The target is CutA, a divalent-cation tolerance protein from Alphaproteobacteria. Its site spans helices, strands and loops, mixing aromatic and aliphatic surface with several acidic side chains.

Target sequence: MSDIAIVHATFASSEEAETIGRRMVEERIAACVNLLGPCTSIYRWQGKVETATEHRALFKTTPQLARELADQIAALHGYDLPVIEIWPAAAGDAVAGWIDDSTR

Starting antibody Fv: VH: EVQLVQSGAEVKKPGSSVKVSCKASGGTFSKSKVSWVRQAPGQGLEWMGGIIPILDITNYAQKFQGRVTITADESTSTAYMELSSLRSEDTAVYYCARFPLGPNKPDITSWGQGTLVTVSS VL: NFMLTQPHSVSESPGKTVTISCTRSSGSIRKNPVYWYQQRPGSAPTTVIYRNSNRPSGVPDRFSGSIDSSSNSASLTISGLKTEDEADYYCQSYDSSVNRVVFGGGTKLTVL

This is the structural model for those sequences.
């Protein structure tokens, strides 16, 4: 088992998630992206609990690139305060090697 | 605080094309979705399509697919809508609007002043 | 894809209360926030309610918005009606699965 990083983000639309996801893979900042589809978000805004549909993506990269990946997603994101999370993870050595070879 | 200023009224012949501009000032242009909405005389609001400039994401209502082209120029903060093969029923006021996207975004919709396009022979 | 259905017209006397409905044809009304616009003749629409129930600065508190899951609808309620409230009102939502804006057909409010 070797260390990798997962970056999780939510987007306003499936098209935004796909477009940003594709760019991060093309730029070799992520090795891959999983587009997880819609979720129901429940959140507090100005004293009220609101509901909306969001679209999720999981990006896989190296621990060394995780912060840059999160920053690049934020730079392209349409929200004023996008919630972008870094999850440390482990994968089999072959998978971690592939992630390393697929990124900068 | 986002202001949208559109190009002036146009008179067009059937079969021609029209291109309406929408210049944004204040706020973030490139990450926002700029939409085009038309309103025929005495009719309701009809969404035509929109663009997210930084991502070059465009979407068109199926009714206008093949006739409408929406583009953006980030350097001038200007969106464009071109409608081709004009017919008399395309006579309408054309609005650009910036619709807020997603939760935790405090923006409200900003509307341009509207552009009257008249299609007559 | 879903549609939003509004009554074609409503009317009420000054000082009274009116409610304009906006019914979603498929999927839950809760899944995508609802916006309400006022349009006076010859003018661009202006926002009176955003994200179901919030008022922009400058909109009187006699305007309110609500969601009702049982009828799968949103409502705009205007209390203390004034003659200046006579306008067309549109609801709008966003279908995030296909990245599309959806408008209701509009409601003409007459203040008698």
């Amino acid at each position: 088992m070797s260390d990798i990083a997962i970056v999780h983000a939510t987007f306003a639309s499936s098209e935004e998630a796909e477009t940003i996801g594709r760019r991060m893979v093309e730029e070799r900042i992520a090795a891959c992206v999983n587009l997880l589809g819609p979720c129901t978000s429940i959140y507090r805004w100005q004293g009220k609990v609101e509901t909306a549909t969001e679209h999720r993506a999981l990006f896989k990269t190296t621990p060394q690139l995780a912060r840059e990946l999160a920053d690049q997603i934020a730079a392209l994101h349409g929200y004023d305060l996008p919630v972008i999370e870094i999850w440390p993870a482990a994968a089999g050595d072959a998978v971690a090697g592939w992630i390393d070879d697929s990124t900068r | 605080e986002v202001q949208l200023v559109q190009s002036g009224a146009e008179v067009k012949k059937p079969g021609s094309s029209v291109k309406v501009s929408c210049k944004a000032s204040g706020g973030t242009f490139s990450k926002s979705k700029v939409s085009w909405v038309r309103q025929a005389p005495g009719q309701g609001l009809e969404w035509m399509g929109g663009i997210i400039p930084i991502l070059d994401i465009t979407n068109y209502a199926q009714k206008f697919q093949g006739r409408v082209t929406i583009t953006a120029d980030e350097s001038t903060s200007t969106a464009y809508m071109e409608l081709s093969s004009l017919r008399s029923e395309d006579t309408a006021v054309y609005y650009c609007a910036r619709f807020p996207l997603g939760p935790n975004k405090p923006d409200i919709t900003s509307w341009g002043q509207g552009t009257l396009v008249t299609v007559s022979s | 894809n879903f549609m939003l259905t509004q009554p074609h017209s409503v009317s009420e006397s000054p000082g009274k209360t009116v409610t304009i409905s906006c019914t979603r044809s498929s999927g839950s009304i809760r899944k995508n926030p609802v916006y309400w616009y006022q349009q006076r003749p010859g003018s661009a629409p202006t926002t009176v309610i955003y994200r179901n129930s919030n008022r922009p600065s400058g909109v009187p508190d006699r305007f309110s918005g609500s969601i009702d899951s049982s009828s799968n609808s949103a409502s705009l309620t205007i209390s203390g009606l004034k003659t200046e409230d006579e306008a067309d009102y549109y609801c709008q939502s966003y279908d995030s699965s296909v990245n599309r804006v959806v408008f209701g057909g509009g409601t003409k409010l007459t203040v008698l």

All structures and outcomes here are computed, and none rests on a binding measurement. Numbering is sequential along each chain. Antibody residues are marked heavy or light, and unmarked residues belong to CutA. Each variant is compared with its parent, the best design up to that point.

Light Ser53Glu, in CDR-L2, ranks lower than the starting design. The serine hydrogen-bonds to Lys48 through both backbone and side chain. Glutamate could in principle pair with that lysine, but the variant has no reliable pose, so the cause is unclear.

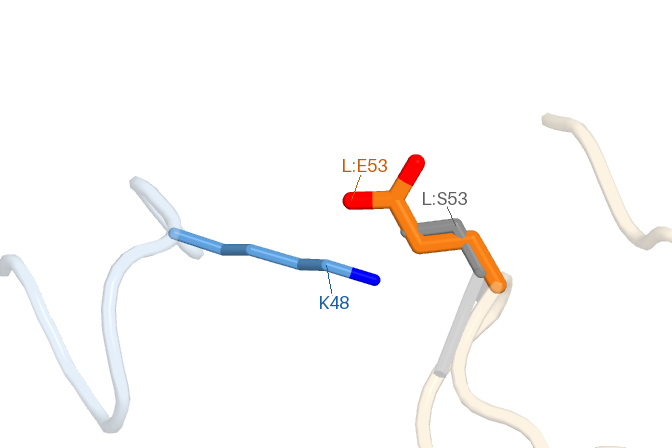
Light Ser53Glu beside Lys48, with the old side chain gray, the new one orange and the target blue. In every panel, a dashed line is a polar contact in that particular model; the description keeps to bonds found in a majority of the models.

With light Lys31Arg, Pro33Ala and Ser96Ile, predicted affinity falls sharply. In the parent, the light Lys31 backbone bonds to Thr53, light Pro33 rests on Ala52 and light Ser96 bonds to His55. Isoleucine lacks the serine's hydroxyl and alanine may loosen CDR-L1, but the complex is too uncertain to confirm either effect.

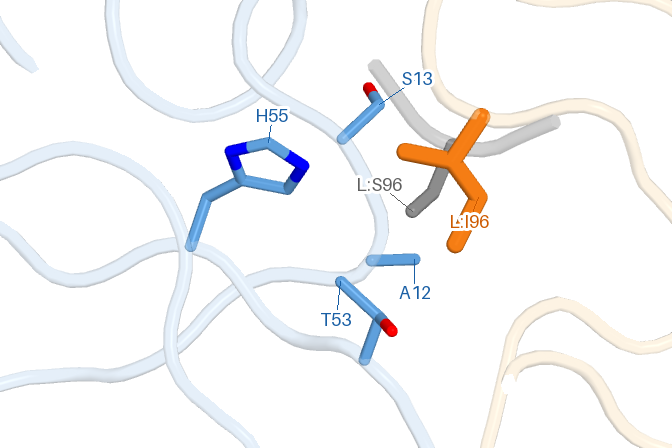
Light Ser96Ile with Ala12, Ser13, Thr53 and His55.

Light Arg30Pro, Arg51Lys and Ser96Arg together are far inferior by the score. Light Arg30 only grazes CutA, whereas light Arg51 lies against Trp45 and forms a salt bridge with Glu50. Lysine keeps that charge but not the flat guanidinium group, and the light Ser96 hydroxyl goes too. No dependable structure shows which change matters.

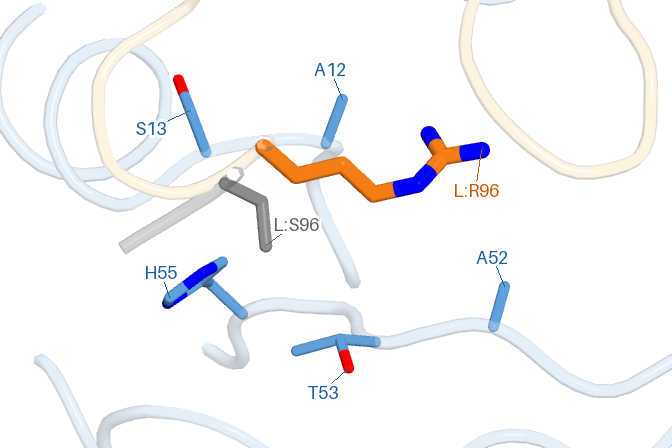
Light Ser96Arg with Ala12, Ser13, Ala52, Thr53 and His55.

Heavy Gly102Ile with light Pro33Ala is predicted to be very damaging. The glycine sits at the edge of contact with Ala12 and Tyr79, where a branched side chain might crowd the site or distort CDR-H3. The pose is unresolved, however, and removing the proline from Ala52 could equally be responsible.

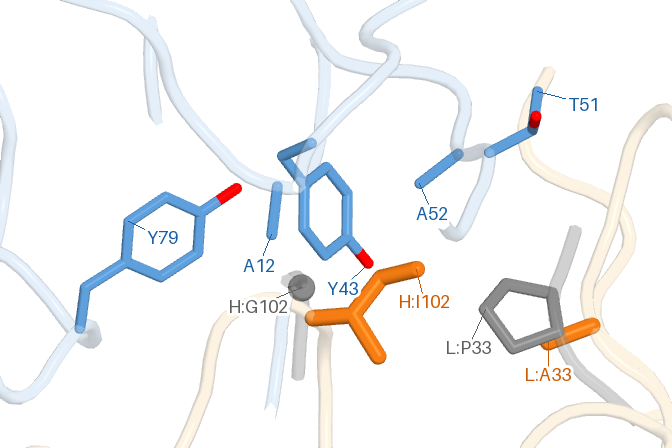
Heavy Gly102Ile and light Pro33Ala with Ala12, Tyr43, Thr51, Ala52 and Tyr79.

For heavy Ile52Tyr and Leu101Arg with light Lys31Thr, the predicted effect is negative. Where isoleucine has no lasting contact, tyrosine reaches Glu16 and bonds to the backbones of Leu76 and Gly78. The other mutations leave their contacts unchanged. Yet bonds from heavy Lys31 to Ala75 and heavy Ile54 to Arg23 disappear, suggesting that the ring displaces its neighbours.

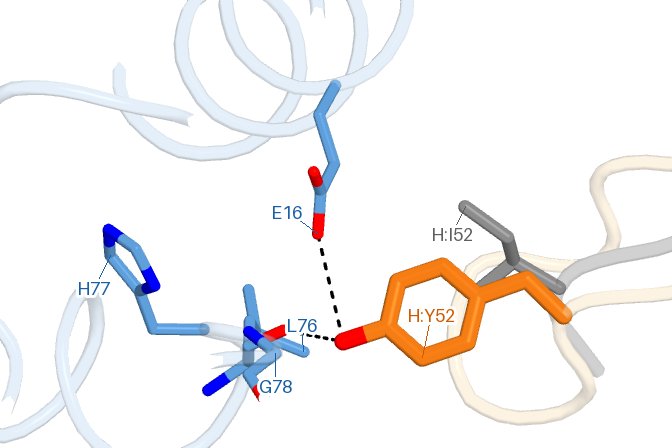
Heavy Ile52Tyr with Glu16, Leu76, His77 and Gly78.

With heavy Leu101Lys and Pro106Arg plus light Asn99Asp, predicted affinity rises, and this variant becomes the parent. The contacts offer little explanation. The lysine only skims Ala12 and Tyr79, the arginine gives up the proline's packing on Trp45 and Asp80, and the aspartate meets Ser13 but replaces a bond to Glu15 with a nearby like charge. Elsewhere, light Arg51 gains a bond to Gln46, while heavy Lys31 loses one to Ala75.

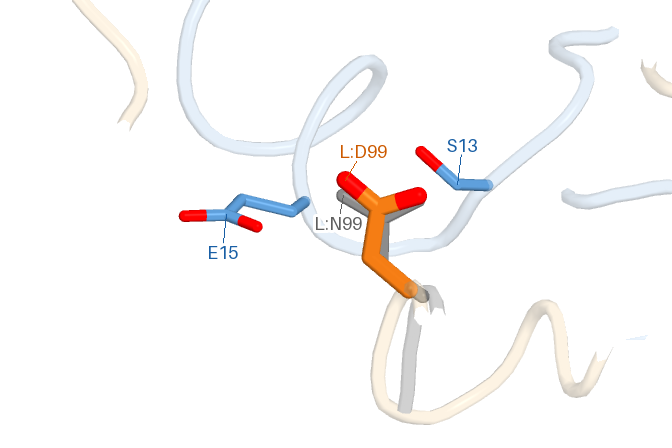
Light Asn99Asp with Ser13 and Glu15.

Light Asn54Ile is predicted to be tolerated, ranking about level with the parent, and is not kept. Hydrogen bonds to Lys48 and Glu50 give way to packing against Gln46 and Lys48, and neighbouring CDR-L2 bonds also lapse. Nonpolar contact may roughly offset the polar losses.

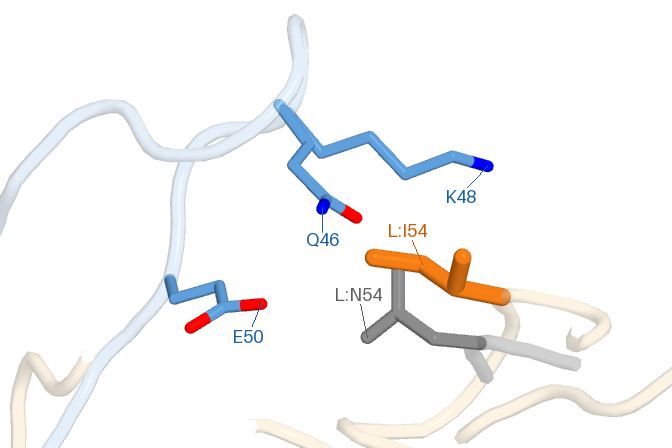
Light Asn54Ile with Gln46, Lys48 and Glu50.

Heavy Asn104Tyr with light Ser97Gln ranks higher, and both mutations are carried forward. The asparagine touches only Tyr79, whereas the tyrosine nestles among Tyr43, Trp45, Tyr79, Leu81 and Val83 and pairs backbone to backbone with Asp80. This hydrophobic patch plausibly suits a large ring, and heavy Lys105 also gains a backbone bond to Trp45. The glutamine keeps the backbone bond to Ser14 and adds bonding and packing with His55, so either mutation may contribute.

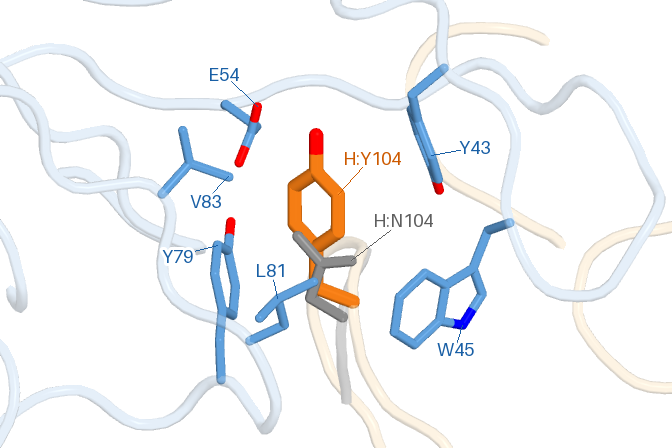
Heavy Asn104Tyr with Tyr43, Trp45, Glu54, Tyr79, Leu81 and Val83.

The combination of heavy Tyr104Asp, Arg106Pro and Asp107Pro is inferior by the score. Of the ring's packing partners, the new aspartate retains only Tyr79, and it brings negative charge near Asp80. Heavy Arg106, which in this parent lies against Trp45 and Asp80, yields to a proline making little contact. These losses apparently outweigh any relief from removing the charge of heavy Asp107 near Asp80.

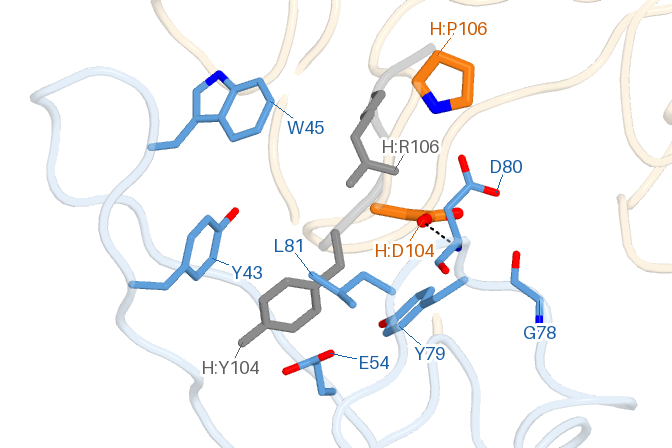
Heavy Tyr104Asp and Arg106Pro with Tyr43, Trp45, Tyr79, Asp80 and Leu81.

Heavy Ile54Tyr, Tyr104Asn and Arg106Pro rank far lower. The new tyrosine stays on Leu76 and bonds to its backbone, but the bond to Arg23 goes. The asparagine bonds to the Gly78 and Asp80 backbones while leaving most of the hydrophobic patch, and the proline makes no stable contact. Polar bonds seem a poor substitute for the lost packing.

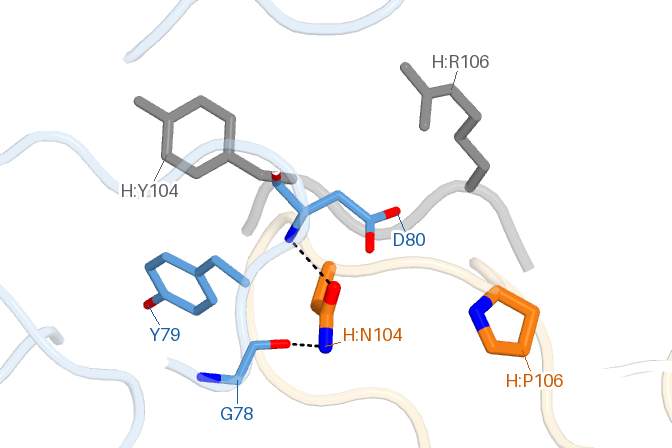
Heavy Tyr104Asn and Arg106Pro with Gly78, Tyr79 and Asp80, the old binder overlaid on the new pose.

Light Arg51Leu alone makes predicted affinity fall steeply. Leucine reaches Trp45 but cannot reproduce the salt bridge to Glu50 or the bond to Gln46, and a new bond from light Asn52 to Glu50 does not compensate. Heavy Tyr104 also loses contacts with Asp80, Leu81 and Val83, so the arginine may help seat CDR-H3 as well.

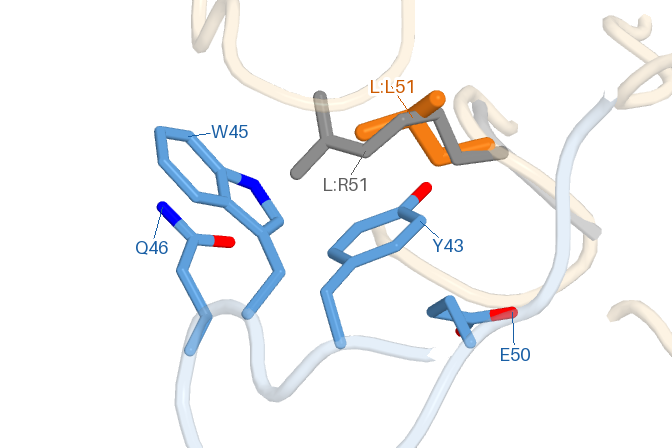
Light Arg51Leu with Tyr43, Trp45, Gln46 and Glu50.

Light Lys31Gly is predicted to be advantageous and joins the parent. The bonds to Thr53 use this residue's backbone and survive without a side chain. Light Arg30 now settles on Thr51, although packing of light Pro33 on Ala52 and light Ser96 on His55 is lost. Glycine may let the loop lie more comfortably along the strand.

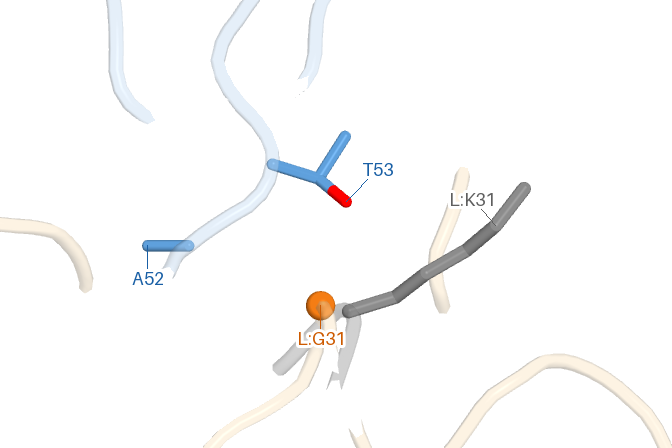
Light Lys31Gly with Ala52 and Thr53.

Heavy Leu55Trp with Pro103His has a strongly negative predicted effect. The leucine fits against Thr19, Ile20 and Leu76, and the proline against Tyr43, Glu54 and Tyr79. Both replacements are bulkier and may overfill these spots, though there is no trustworthy model to check.

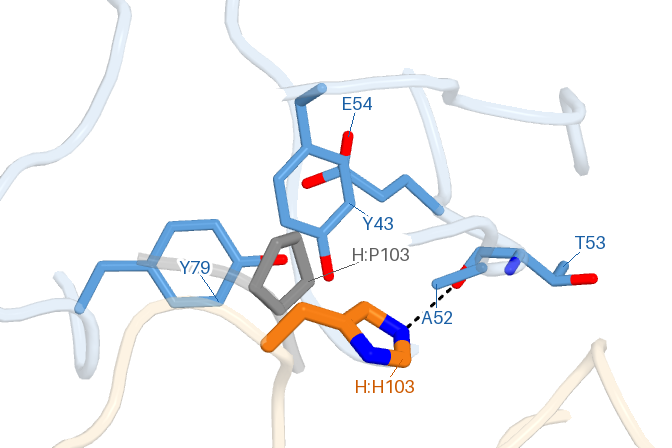
Heavy Pro103His with Tyr43, Ala52, Thr53, Glu54 and Tyr79.

Heavy Pro103Phe by itself ranks lower. Phenylalanine still meets Tyr43 and Glu54 but loses Tyr79. Next door, heavy Tyr104 loses its Trp45 packing and Asp80 bond, and heavy Lys105 its bond to Trp45. The compact, rigid proline probably shapes the loop for its neighbours.

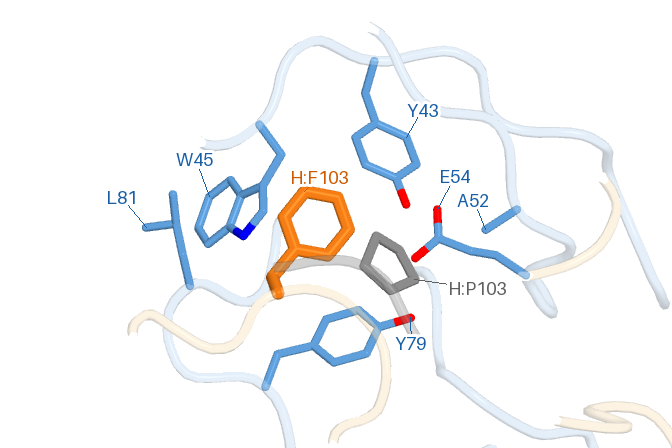
Heavy Pro103Phe with Tyr43, Trp45, Glu54 and Tyr79.

With heavy Asn59Pro, predicted affinity falls. The asparagine hydrogen-bonds to Glu15, whereas proline has no donor and scarcely reaches it. That loss, perhaps with backbone strain, appears to outweigh a new salt bridge between heavy Arg106 and Asp80.

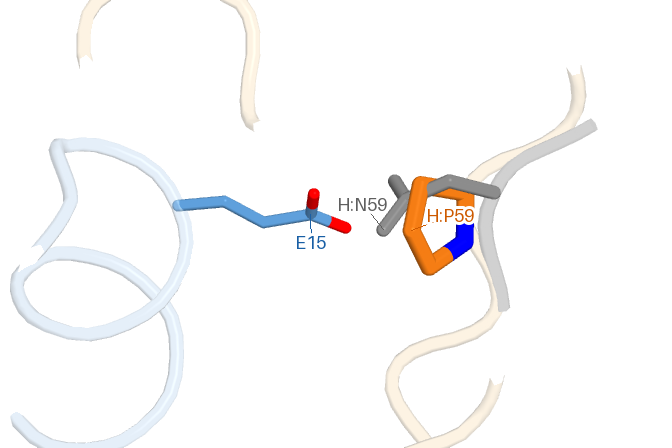
Heavy Asn59Pro with Glu15.

Light Tyr50Gln with Ser96Tyr is predicted to be damaging. The first, a framework position, remains marginal to Gln46. The new tyrosine keeps the backbone bond to His55 and adds packing on Pro38, Thr53 and His55, but light Asn54 lets go of Lys48. The framework mutation may unsettle CDR-L2, although the two effects cannot be separated.

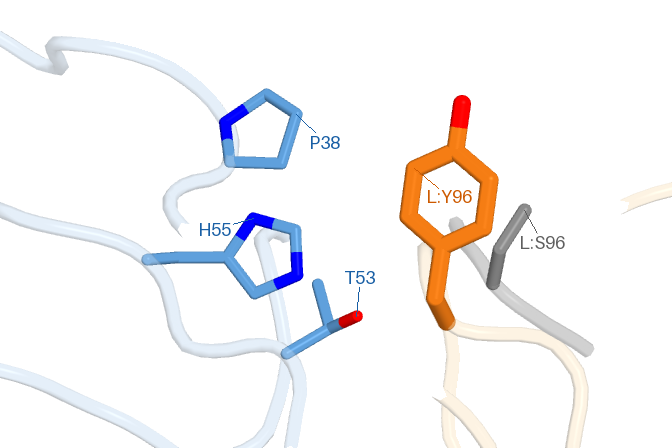
Light Ser96Tyr with Pro38, Thr53 and His55.

Heavy Ile54Gln, Pro103Lys and Arg106Met give a variant far inferior by the score. Glutamine exchanges the Arg23 bond for one to Ala75, lysine contacts Trp45 in place of Glu54, and methionine only brushes Asp80. Bonds from heavy Tyr104 to Asp80 and from heavy Lys105 to Trp45 and Gly78 vanish, again suggesting a disturbed CDR-H3.

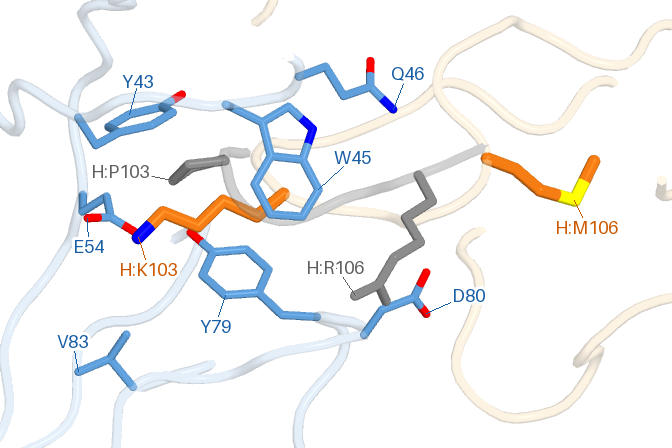
Heavy Pro103Lys and Arg106Met with Tyr43, Trp45, Glu54, Tyr79 and Asp80.

The best design overall carries heavy Leu101Lys, Asn104Tyr and Pro106Arg with light Lys31Gly, Ser97Gln and Asn99Asp. It ranks far higher than the start, and its interface is modelled with confidence.

Final sequence: VH: EVQLVQSGAEVKKPGSSVKVSCKASGGTFSKSKVSWVRQAPGQGLEWMGGIIPILDITNYAQKFQGRVTITADESTSTAYMELSSLRSEDTAVYYCARFPKGPYKRDITSWGQGTLVTVSS VL: NFMLTQPHSVSESPGKTVTISCTRSSGSIRGNPVYWYQQRPGSAPTTVIYRNSNRPSGVPDRFSGSIDSSSNSASLTISGLKTEDEADYYCQSYDSQVDRVVFGGGTKLTVL

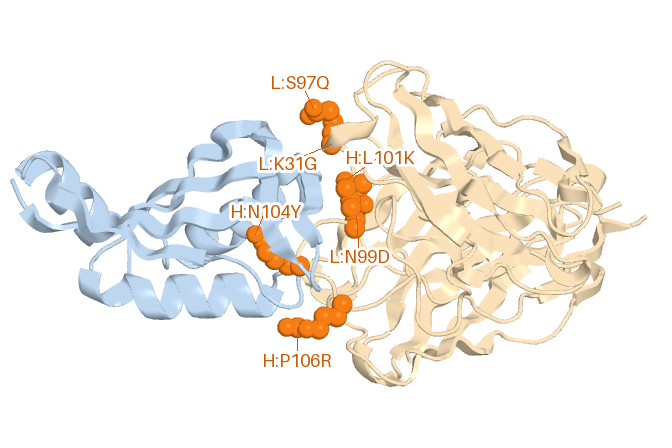
The whole final complex, with CutA pale blue, the antibody pale orange and side chains that differ from the start as orange spheres.

The predictions favor a binder built around CDR-H3: proline at heavy 103, tyrosine at heavy 104 on the patch of Tyr43, Trp45, Tyr79, Leu81 and Val83, and heavy Lys105 and Arg106 alongside Trp45 and Asp80. In CDR-H2, they support keeping aliphatic heavy Ile54 and Leu55 on the helices and a hydrogen-bond donor at heavy 59 for Glu15. The light chain does best with arginine at 51 for Glu50 and Gln46, glycine at 31 with its backbone bonded to Thr53, and possibly glutamine at 97 near Ser14 and His55.

The clearest changes to avoid are a bulky ring at heavy 103, proline at heavy 59 and loss of the light Arg51 salt bridge. Small polar residues at heavy 104 and large ones at light 96 also fare poorly, though only in combined variants. Added contacts tend not to raise predicted affinity when existing hydrogen bonds are lost along the way.